Substitutions in a minibinder against an Aeromicrobium terrae protein

The starting design is a 74-residue minibinder set against a pyridoxamine 5'-phosphate oxidase family protein from Aeromicrobium terrae. All structures and outcomes here are model predictions rather than experimental results.

Target sequence: MGRMIPTTRSPGVSTMSSIPEHRCWRLLSTTTVGRLAFATDDGIVILPVNFIELDRRIYVRTEPGSTIASLSEGFDDVAFEVDYHDDLNQSGWNVLVKCTARVAGITEAERALRSTGRLGPWAPGERPLMIVLTPRQISGRKVAMRRSPRRTPSIIDADVAGPLPSDPS

Starting binder sequence: MEWQGKEIYKLELYKENKGEYFGDYYMADSDDVNLYFDAEIDGEDLIVTFLDENEKELDKARYPKSDEQIIIHD

Predicted structure:
């Protein structure tokens, strides 16, 4: 990533700005993997999770006995994050959602699963453990490097790079 | 790709519905990073609707959807 957010006059410097809240939600609805962070007895963990966003709530399916399943008892302080980074263009964005967590009720879990277009939670006997994250705050940041116009390759660099004969040595 | 005489070096598309997209664009020589658009596929072209910060239409343009600056997240 670039250094600090600099003056707009310097080539090769980064610019960062806030993403409007409604676009943060649009971005969340386009991806299926995020990162969930919370405190455990062993310290803070950050875990990649598949998620579903529906009606500005975030649903995470997990297994009983998993680290994530500990959130089913209720947690006040959970962070959820999605991001994208383009190393080639030195640009990217992230969305951070500060949430509370609880176990999802059966009906809301079924609605979340149906929203993905999968054959749903209607299967007899299936009861996935779902955690619902209720947002308290959402914020997003977009970073881009201010890009100078493309440099014309120097004539020396381009012309000298022409084919060379094999070295007889 | 150009818009209003300036180079767009990347168009990031996120699918919303069949053939309908939204996203961000990135311009050379610009300090504005909150550059938004809506888009739709029309045959071999992408119809881009450039938006202001309140998502109101500023302009429309047509680009080949095969343009290498177009990144589609489906």
């Amino acid at each position: 990533m670039g250094r600090m957010i600099p003056t707009t006059r310097s080539p090769g410097v980064s610019t960062m700005s806030s993403i409007p809240e409604h676009r943060c939600w649009r971005l969340l609805s386009t991806t299926t993997v995020g990162r969930l962070a919370f405190a455990t007895d062993d310290g803070i963990v950050i875990l990649p999770v598949n998620f579903i966003e529906l009606d500005r709530r975030i649903y995470v399916r997990t297994e009983p006995g998993s680290t994530i399943a500990s959130l089913s008892e209720g947690f006040d302080d959970v962070a959820f994050e999605v991001d994208y980074h383009d190393d080639l263009n030195q640009s990217g964005w992230n969305v951070l959602v500060k949430c509370t967590a609880r176990v999802a009720g059966i009906t809301e879990a079924e609605r979340a699963l149906r929203s993905t277009g999968r054959l749903g939670p209607w299967a007899p006997g299936e009861r996935p453990l779902m955690i619902v994250l209720t947002p308290r705050q959402i914020s997003g940041r977009k970073v881009a490097m201010r890009r100078s116009p493309r440099r014309t390759p120097s004539i020396i660099d381009a012309d000298v790079a022409g084919p060379l004969p094999s070295d007889p040595s | 790709m150009e818009w209003q005489g300036k180079e767009i070096y990347k168009l990031e598309l996120y699918k919303e519905n069949k053939g309908e997209y939204f996203g961000d664009y990135y311009m050379a020589d610009s300090d504005d990073v909150n550059l938004y658009f809506d888009a739709e596929i029309d045959g071999e072209d992408l119809i881009v609707t450039f938006l202001d910060e309140n998502e109101k239409e500023l302009d429309k343009a047509r680009y080949p959807k095969s343009d290498e600056q177009i990144i589609i997240h489906d």

The binder presents its strands to a target helix and the neighboring strands. Binder Tyr14 and Phe22 rest on Leu27 and Thr30 of that helix, while acidic binder residues pair with its Arg23 and Arg26. Binder Tyr26 and Val33 lie against Lys142 and Ala144 on a target strand. Each step alters the working design, the best one so far.

1. Binder glutamate 12 is changed to histidine. Glu12, on the first strand, lies against target Tyr84 and hydrogen-bonds to it, close to the like-charged Asp86. Predicted binding drops. The variant has no reliable placement, so the cause is uncertain, though the glutamate's hydrogen bond may be worth more than relief from the nearby charge.

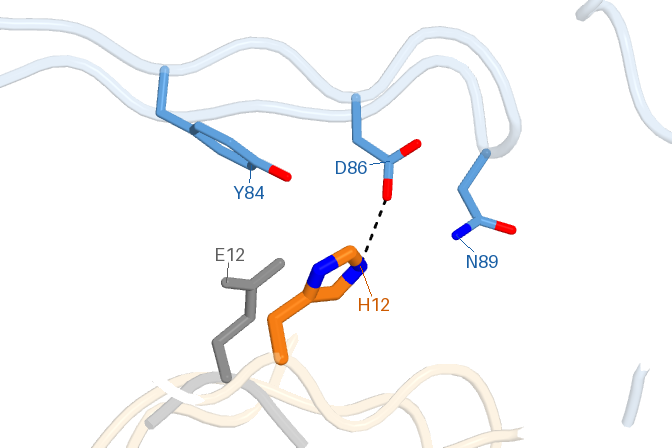
Binder glutamate 12 to histidine near target Tyr84, Asp86 and Asn89, with the old side chain gray, the new one orange and target residues blue. In every panel, a dashed line is a polar contact in that particular model; the text counts only contacts that most of the models share.

2. Binder aspartate 38, which forms a salt bridge from the third strand to target Arg26, becomes glutamate. The binder is expected to bind less tightly. The model cannot place it with confidence, and the contacts do not explain why a longer side chain of the same charge fares worse.

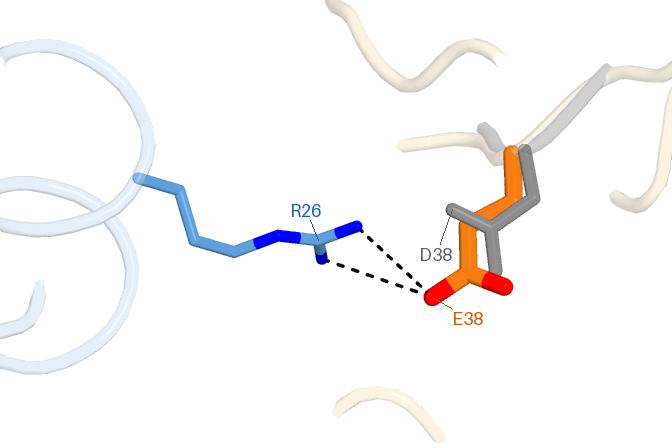
Binder aspartate 38 to glutamate beside target Arg26.

3. Binder glutamine 69, a loop residue that only grazes target Arg150, becomes arginine. The variant likely ranks alongside the working design, which stays unchanged. Arg69 makes no persistent contact, suggesting that this position is peripheral.

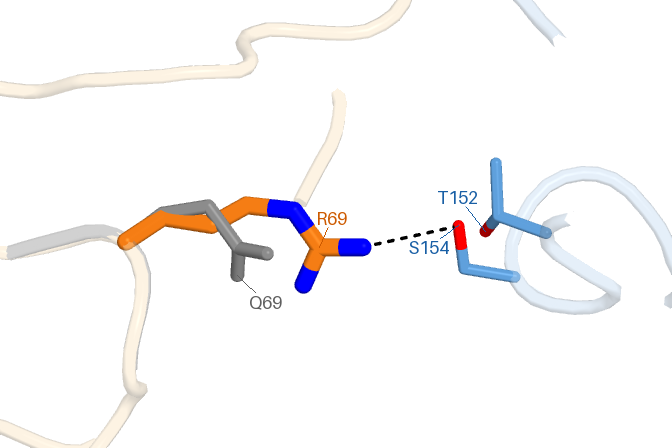
Overlay of binder glutamine 69 to arginine, with target Thr152 and Ser154.

4. Binder tyrosine 14 is changed to histidine. From the first strand, Tyr14 covers target Leu27, Thr30 and Trp93 and hydrogen-bonds to the tryptophan. Binding falls in the model, and no dependable pose emerges. A smaller, more polar ring probably covers this largely nonpolar patch less well.

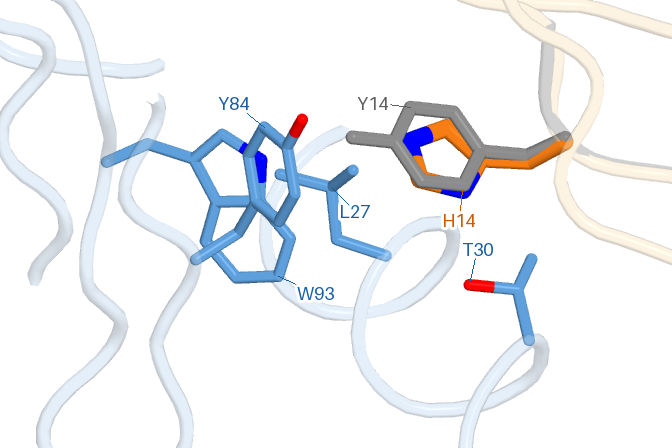
Overlay of binder tyrosine 14 to histidine, with target Leu27, Thr30, Tyr84 and Trp93.

5. Binder valine 33 becomes aspartate. This loop valine nestles against target Thr15, Ser17, Lys142 and Ala144, and its backbone hydrogen-bonds to Lys142. Weaker binding is expected. The pose is uncertain, but partly burying a carboxylate could cost more than the nearby lysine repays.

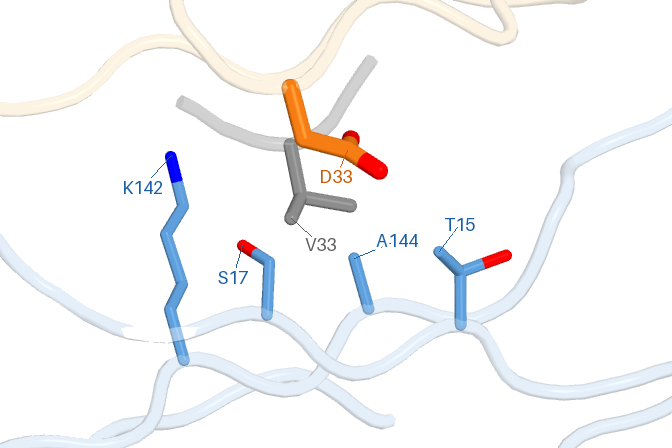
Overlay of binder valine 33 to aspartate, with target Thr15, Ser17, Lys142 and Ala144.

6. Two substitutions arrive together on the binder's first strand: lysine 10 to methionine and glutamate 16 to aspartate. Lys10 pairs with target Asp86 and hydrogen-bonds to Ser91, while Glu16 pairs with Arg26. The variant is predicted to rank above the working design and replaces it. Met10 has no lasting contact, Asp16 keeps the salt bridge, and the pose shifts. Binder Glu12 leaves target Tyr84 and Asp86 for a hydrogen bond to Ser91, and binder Asn17 gains a backbone hydrogen bond with target Ser29. The new seating may account for the gain, which this step cannot assign to either substitution alone.

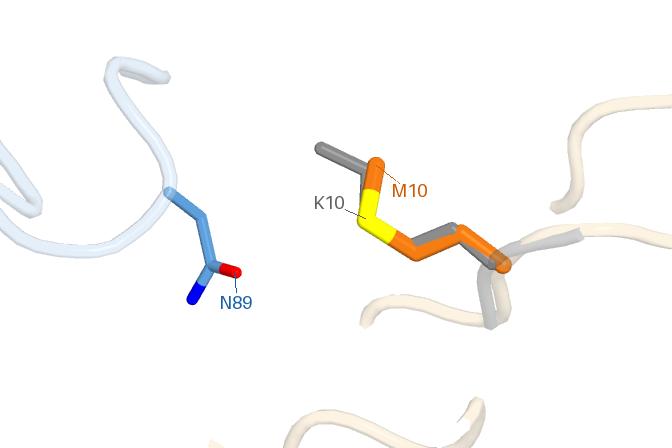
Overlay of binder lysine 10 to methionine, with target Asn89.

7. Binder glycine 23, on the second strand and now only brushing target Arg23, becomes tryptophan. Modelled binding declines. Trp23 reaches Arg23 through a backbone hydrogen bond, but the pose moves. Binder Tyr14 no longer rests on target Trp93, and binder Glu20 loses its salt bridge to Arg26. The bulky ring seems to disturb the fit, at a cost that new contacts elsewhere do not offset.

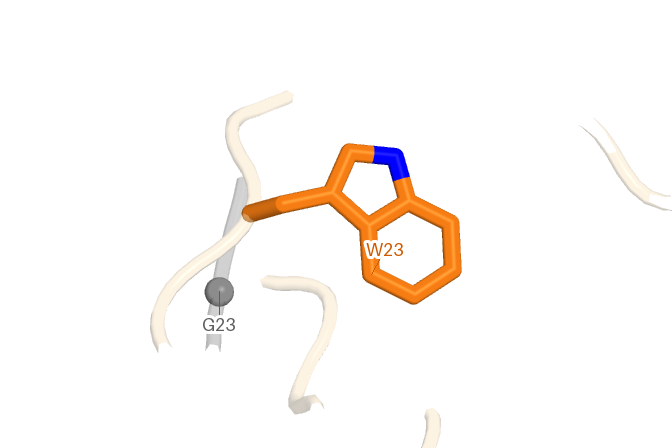
Binder glycine 23 to tryptophan, with no target residue close enough to be drawn.

8. Binder phenylalanine 22 is changed to isoleucine. Phe22 spreads from the second strand across target Arg23, Arg26, Leu27 and Thr30. The binder is expected to bind far less tightly. Ile22 retains the arginines but misses Leu27 and Thr30, and the salt bridge from binder Glu20 to Arg26 disappears. Hydrophobicity alone appears insufficient without the ring's breadth.

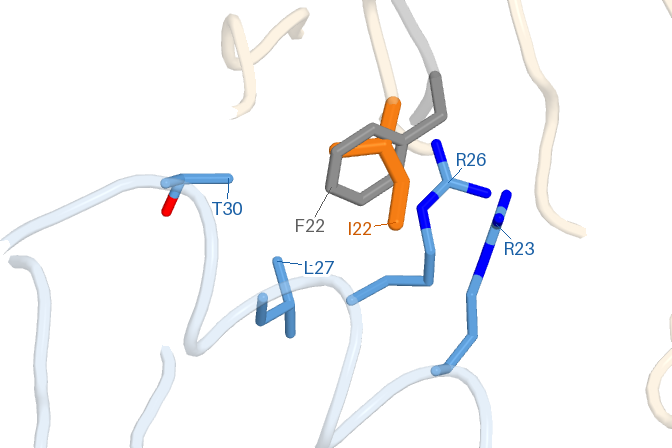
Binder phenylalanine 22 to isoleucine against target Arg23, Arg26, Leu27 and Thr30.

9. Binder aspartate 38, still paired with target Arg26, is again changed to glutamate, now with Met10 and Asp16 present. The variant likely ranks above the working design, and the substitution is carried forward. Glu38 keeps the salt bridge, while binder Met10 gains contact with target Asn89 and Tyr14 with Thr30. The contrast with step 2 suggests that the best side-chain length depends on how the rest of the binder sits.

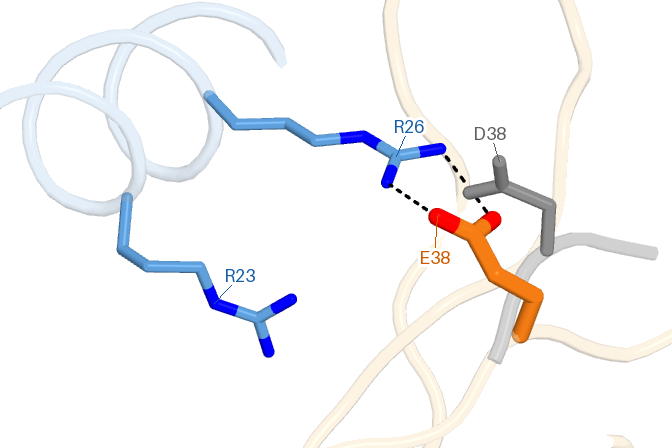
Binder aspartate 38 to glutamate near target Arg23 and Arg26.

10. Binder glutamate 38, salt-bridged to target Arg26, becomes isoleucine. Predicted binding weakens. Ile38 scarcely reaches the arginine, and binder Glu55 loses its salt bridge to target Arg23. An uncharged side chain probably leaves this basic part of the helix less well matched.

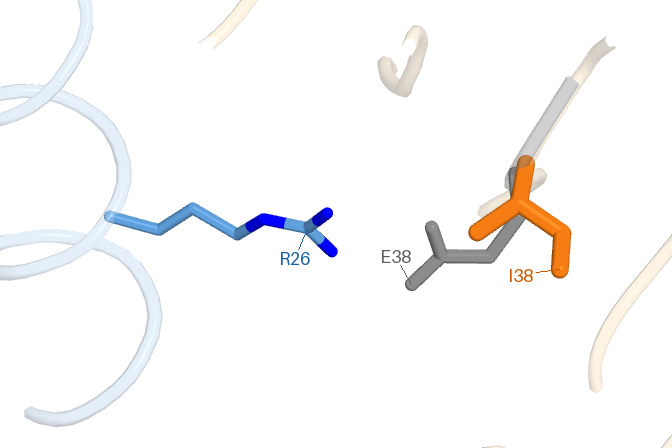
Binder glutamate 38 to isoleucine beside target Arg26.

11. Binder tyrosine 9 becomes glutamate. This first-strand tyrosine lies along target Met145, Arg146 and Arg147, hydrogen-bonding to the backbone of Met145 and Arg146. Tighter binding is expected, and the variant becomes the working design. Glu9 stays against the arginines, forms a salt bridge with Arg146 and hydrogen-bonds to the Arg147 backbone. As the pose shifts, binder Glu7 pairs with target Arg147 and Glu12 with Lys142, although Tyr14 gives up its hydrogen bond to Trp93. Better charge complementarity with this basic stretch is the likely reason.

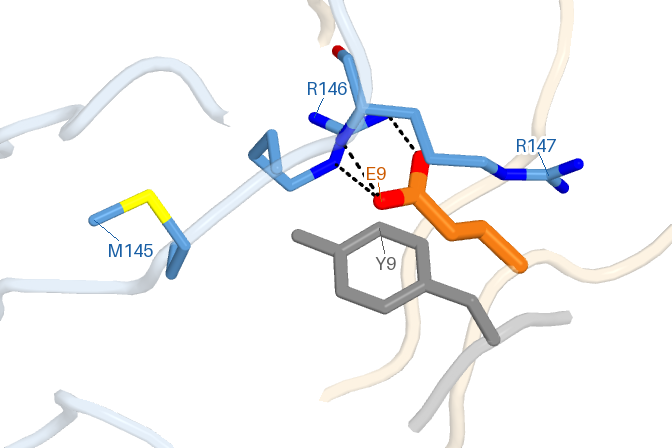
Binder tyrosine 9 to glutamate along target Met145, Arg146 and Arg147.

12. Binder isoleucine 71, which leans from the sixth strand onto target Asn89, becomes glutamate. The variant is predicted to rank below the working design. Glu71 still touches Asn89, but binder His73 loses its hydrogen bond to target Asp86. Added negative charge may be unwelcome so near that aspartate.

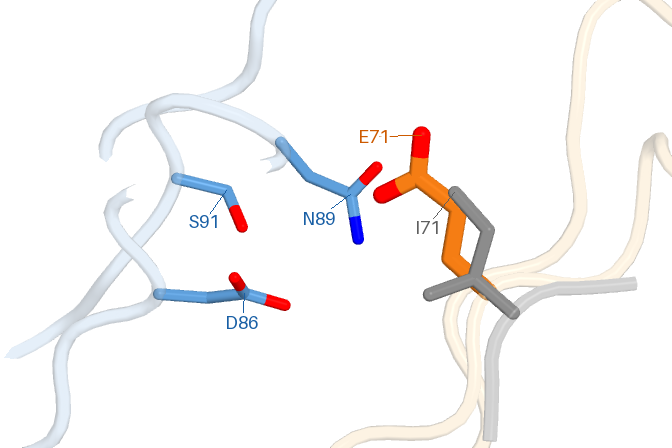
Binder isoleucine 71 to glutamate near target Asp86, Asn89 and Ser91.

13. Binder aspartate 16, paired with target Arg26, is changed back to glutamate. Binding falls sharply in the model. The salt bridge survives, but binder Asn17 loses its backbone hydrogen bond and packing with target Ser29, and Glu12 separates from Lys142. The shorter acid probably lets the adjoining loop settle against the helix. This isolates a preference for Asp16 in the present design and suggests that it contributed in step 6.

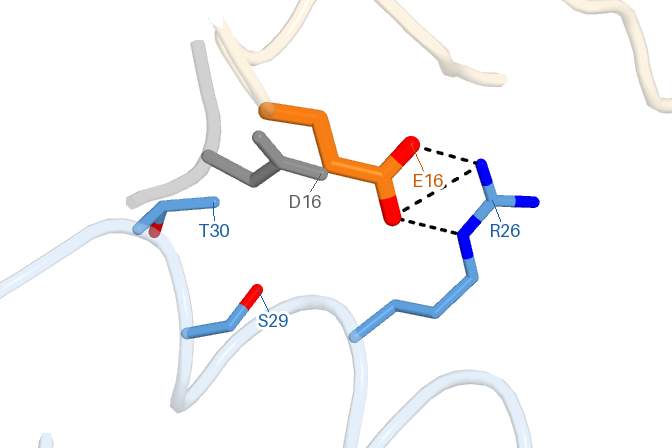
Binder aspartate 16 to glutamate near target Arg26, Ser29 and Thr30.

14. Two substitutions are made on the binder's third strand: leucine 35 to lysine and tyrosine 36 to glutamate. Leu35 has no regular target contact, while Tyr36 rests on target Pro20 and Arg23. The binder is expected to bind about as tightly, and neither substitution is kept. Lys35 also stays clear of the target. Glu36 leaves Pro20, hydrogen-bonds to His22 and pairs with Arg23, while binder Glu55 loses its own hydrogen bond to His22. Gains and losses appear to cancel.

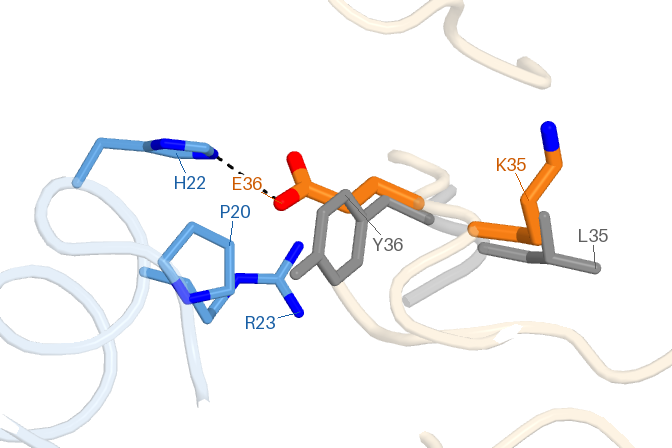
Binder tyrosine 36 to glutamate and leucine 35 to lysine, with target Pro20, His22 and Arg23.

15. Binder aspartate 16, the partner of target Arg26, becomes tyrosine. The variant likely ranks far below the working design. No trustworthy pose is found, but tyrosine cannot form the salt bridge and, like glutamate, may be too large for this spot.

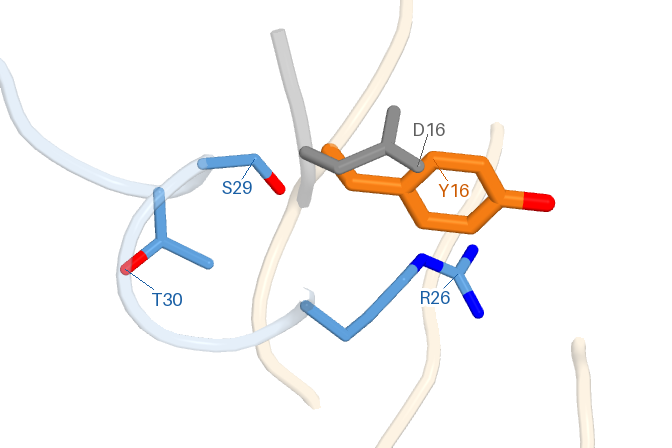
Overlay of binder aspartate 16 to tyrosine, with target Arg26, Ser29 and Thr30.

The best design overall is the one from step 11. It carries tyrosine 9 to glutamate, lysine 10 to methionine, glutamate 16 to aspartate and aspartate 38 to glutamate. Its interface is modelled with confidence, and its predicted binding is far better than that of the starting design.

Final binder sequence: MEWQGKEIEMLELYKDNKGEYFGDYYMADSDDVNLYFEAEIDGEDLIVTFLDENEKELDKARYPKSDEQIIIHD

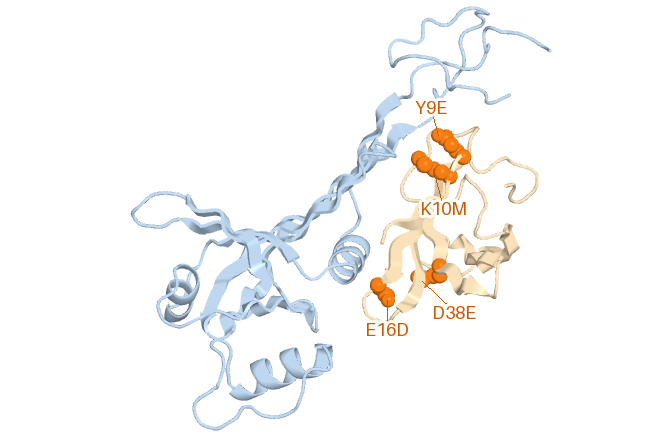
The final complex, with the target pale blue, the binder pale orange and side chains that differ from the start as orange spheres.

The predictions favor a binder that meets this target's basic residues with well-placed acids and covers its nonpolar patch with aromatic rings. Target Arg26 is best served by a short aspartate at binder position 16 and, in that setting, a glutamate at 38. Binder Glu9 suits target Arg146 and Arg147, and Glu12 links to Ser91 and Lys142. Binder Phe22 belongs over target Leu27 and Thr30, with Tyr14 against Leu27 and Trp93.

The predictions disfavor smaller replacements for those rings, larger residues at binder positions 16 and 23, histidine at 12 and loss of the charge at 38. They also favor valine at 33 and isoleucine at 71 over acids, so negative charge appears useful only where it fits a particular partner.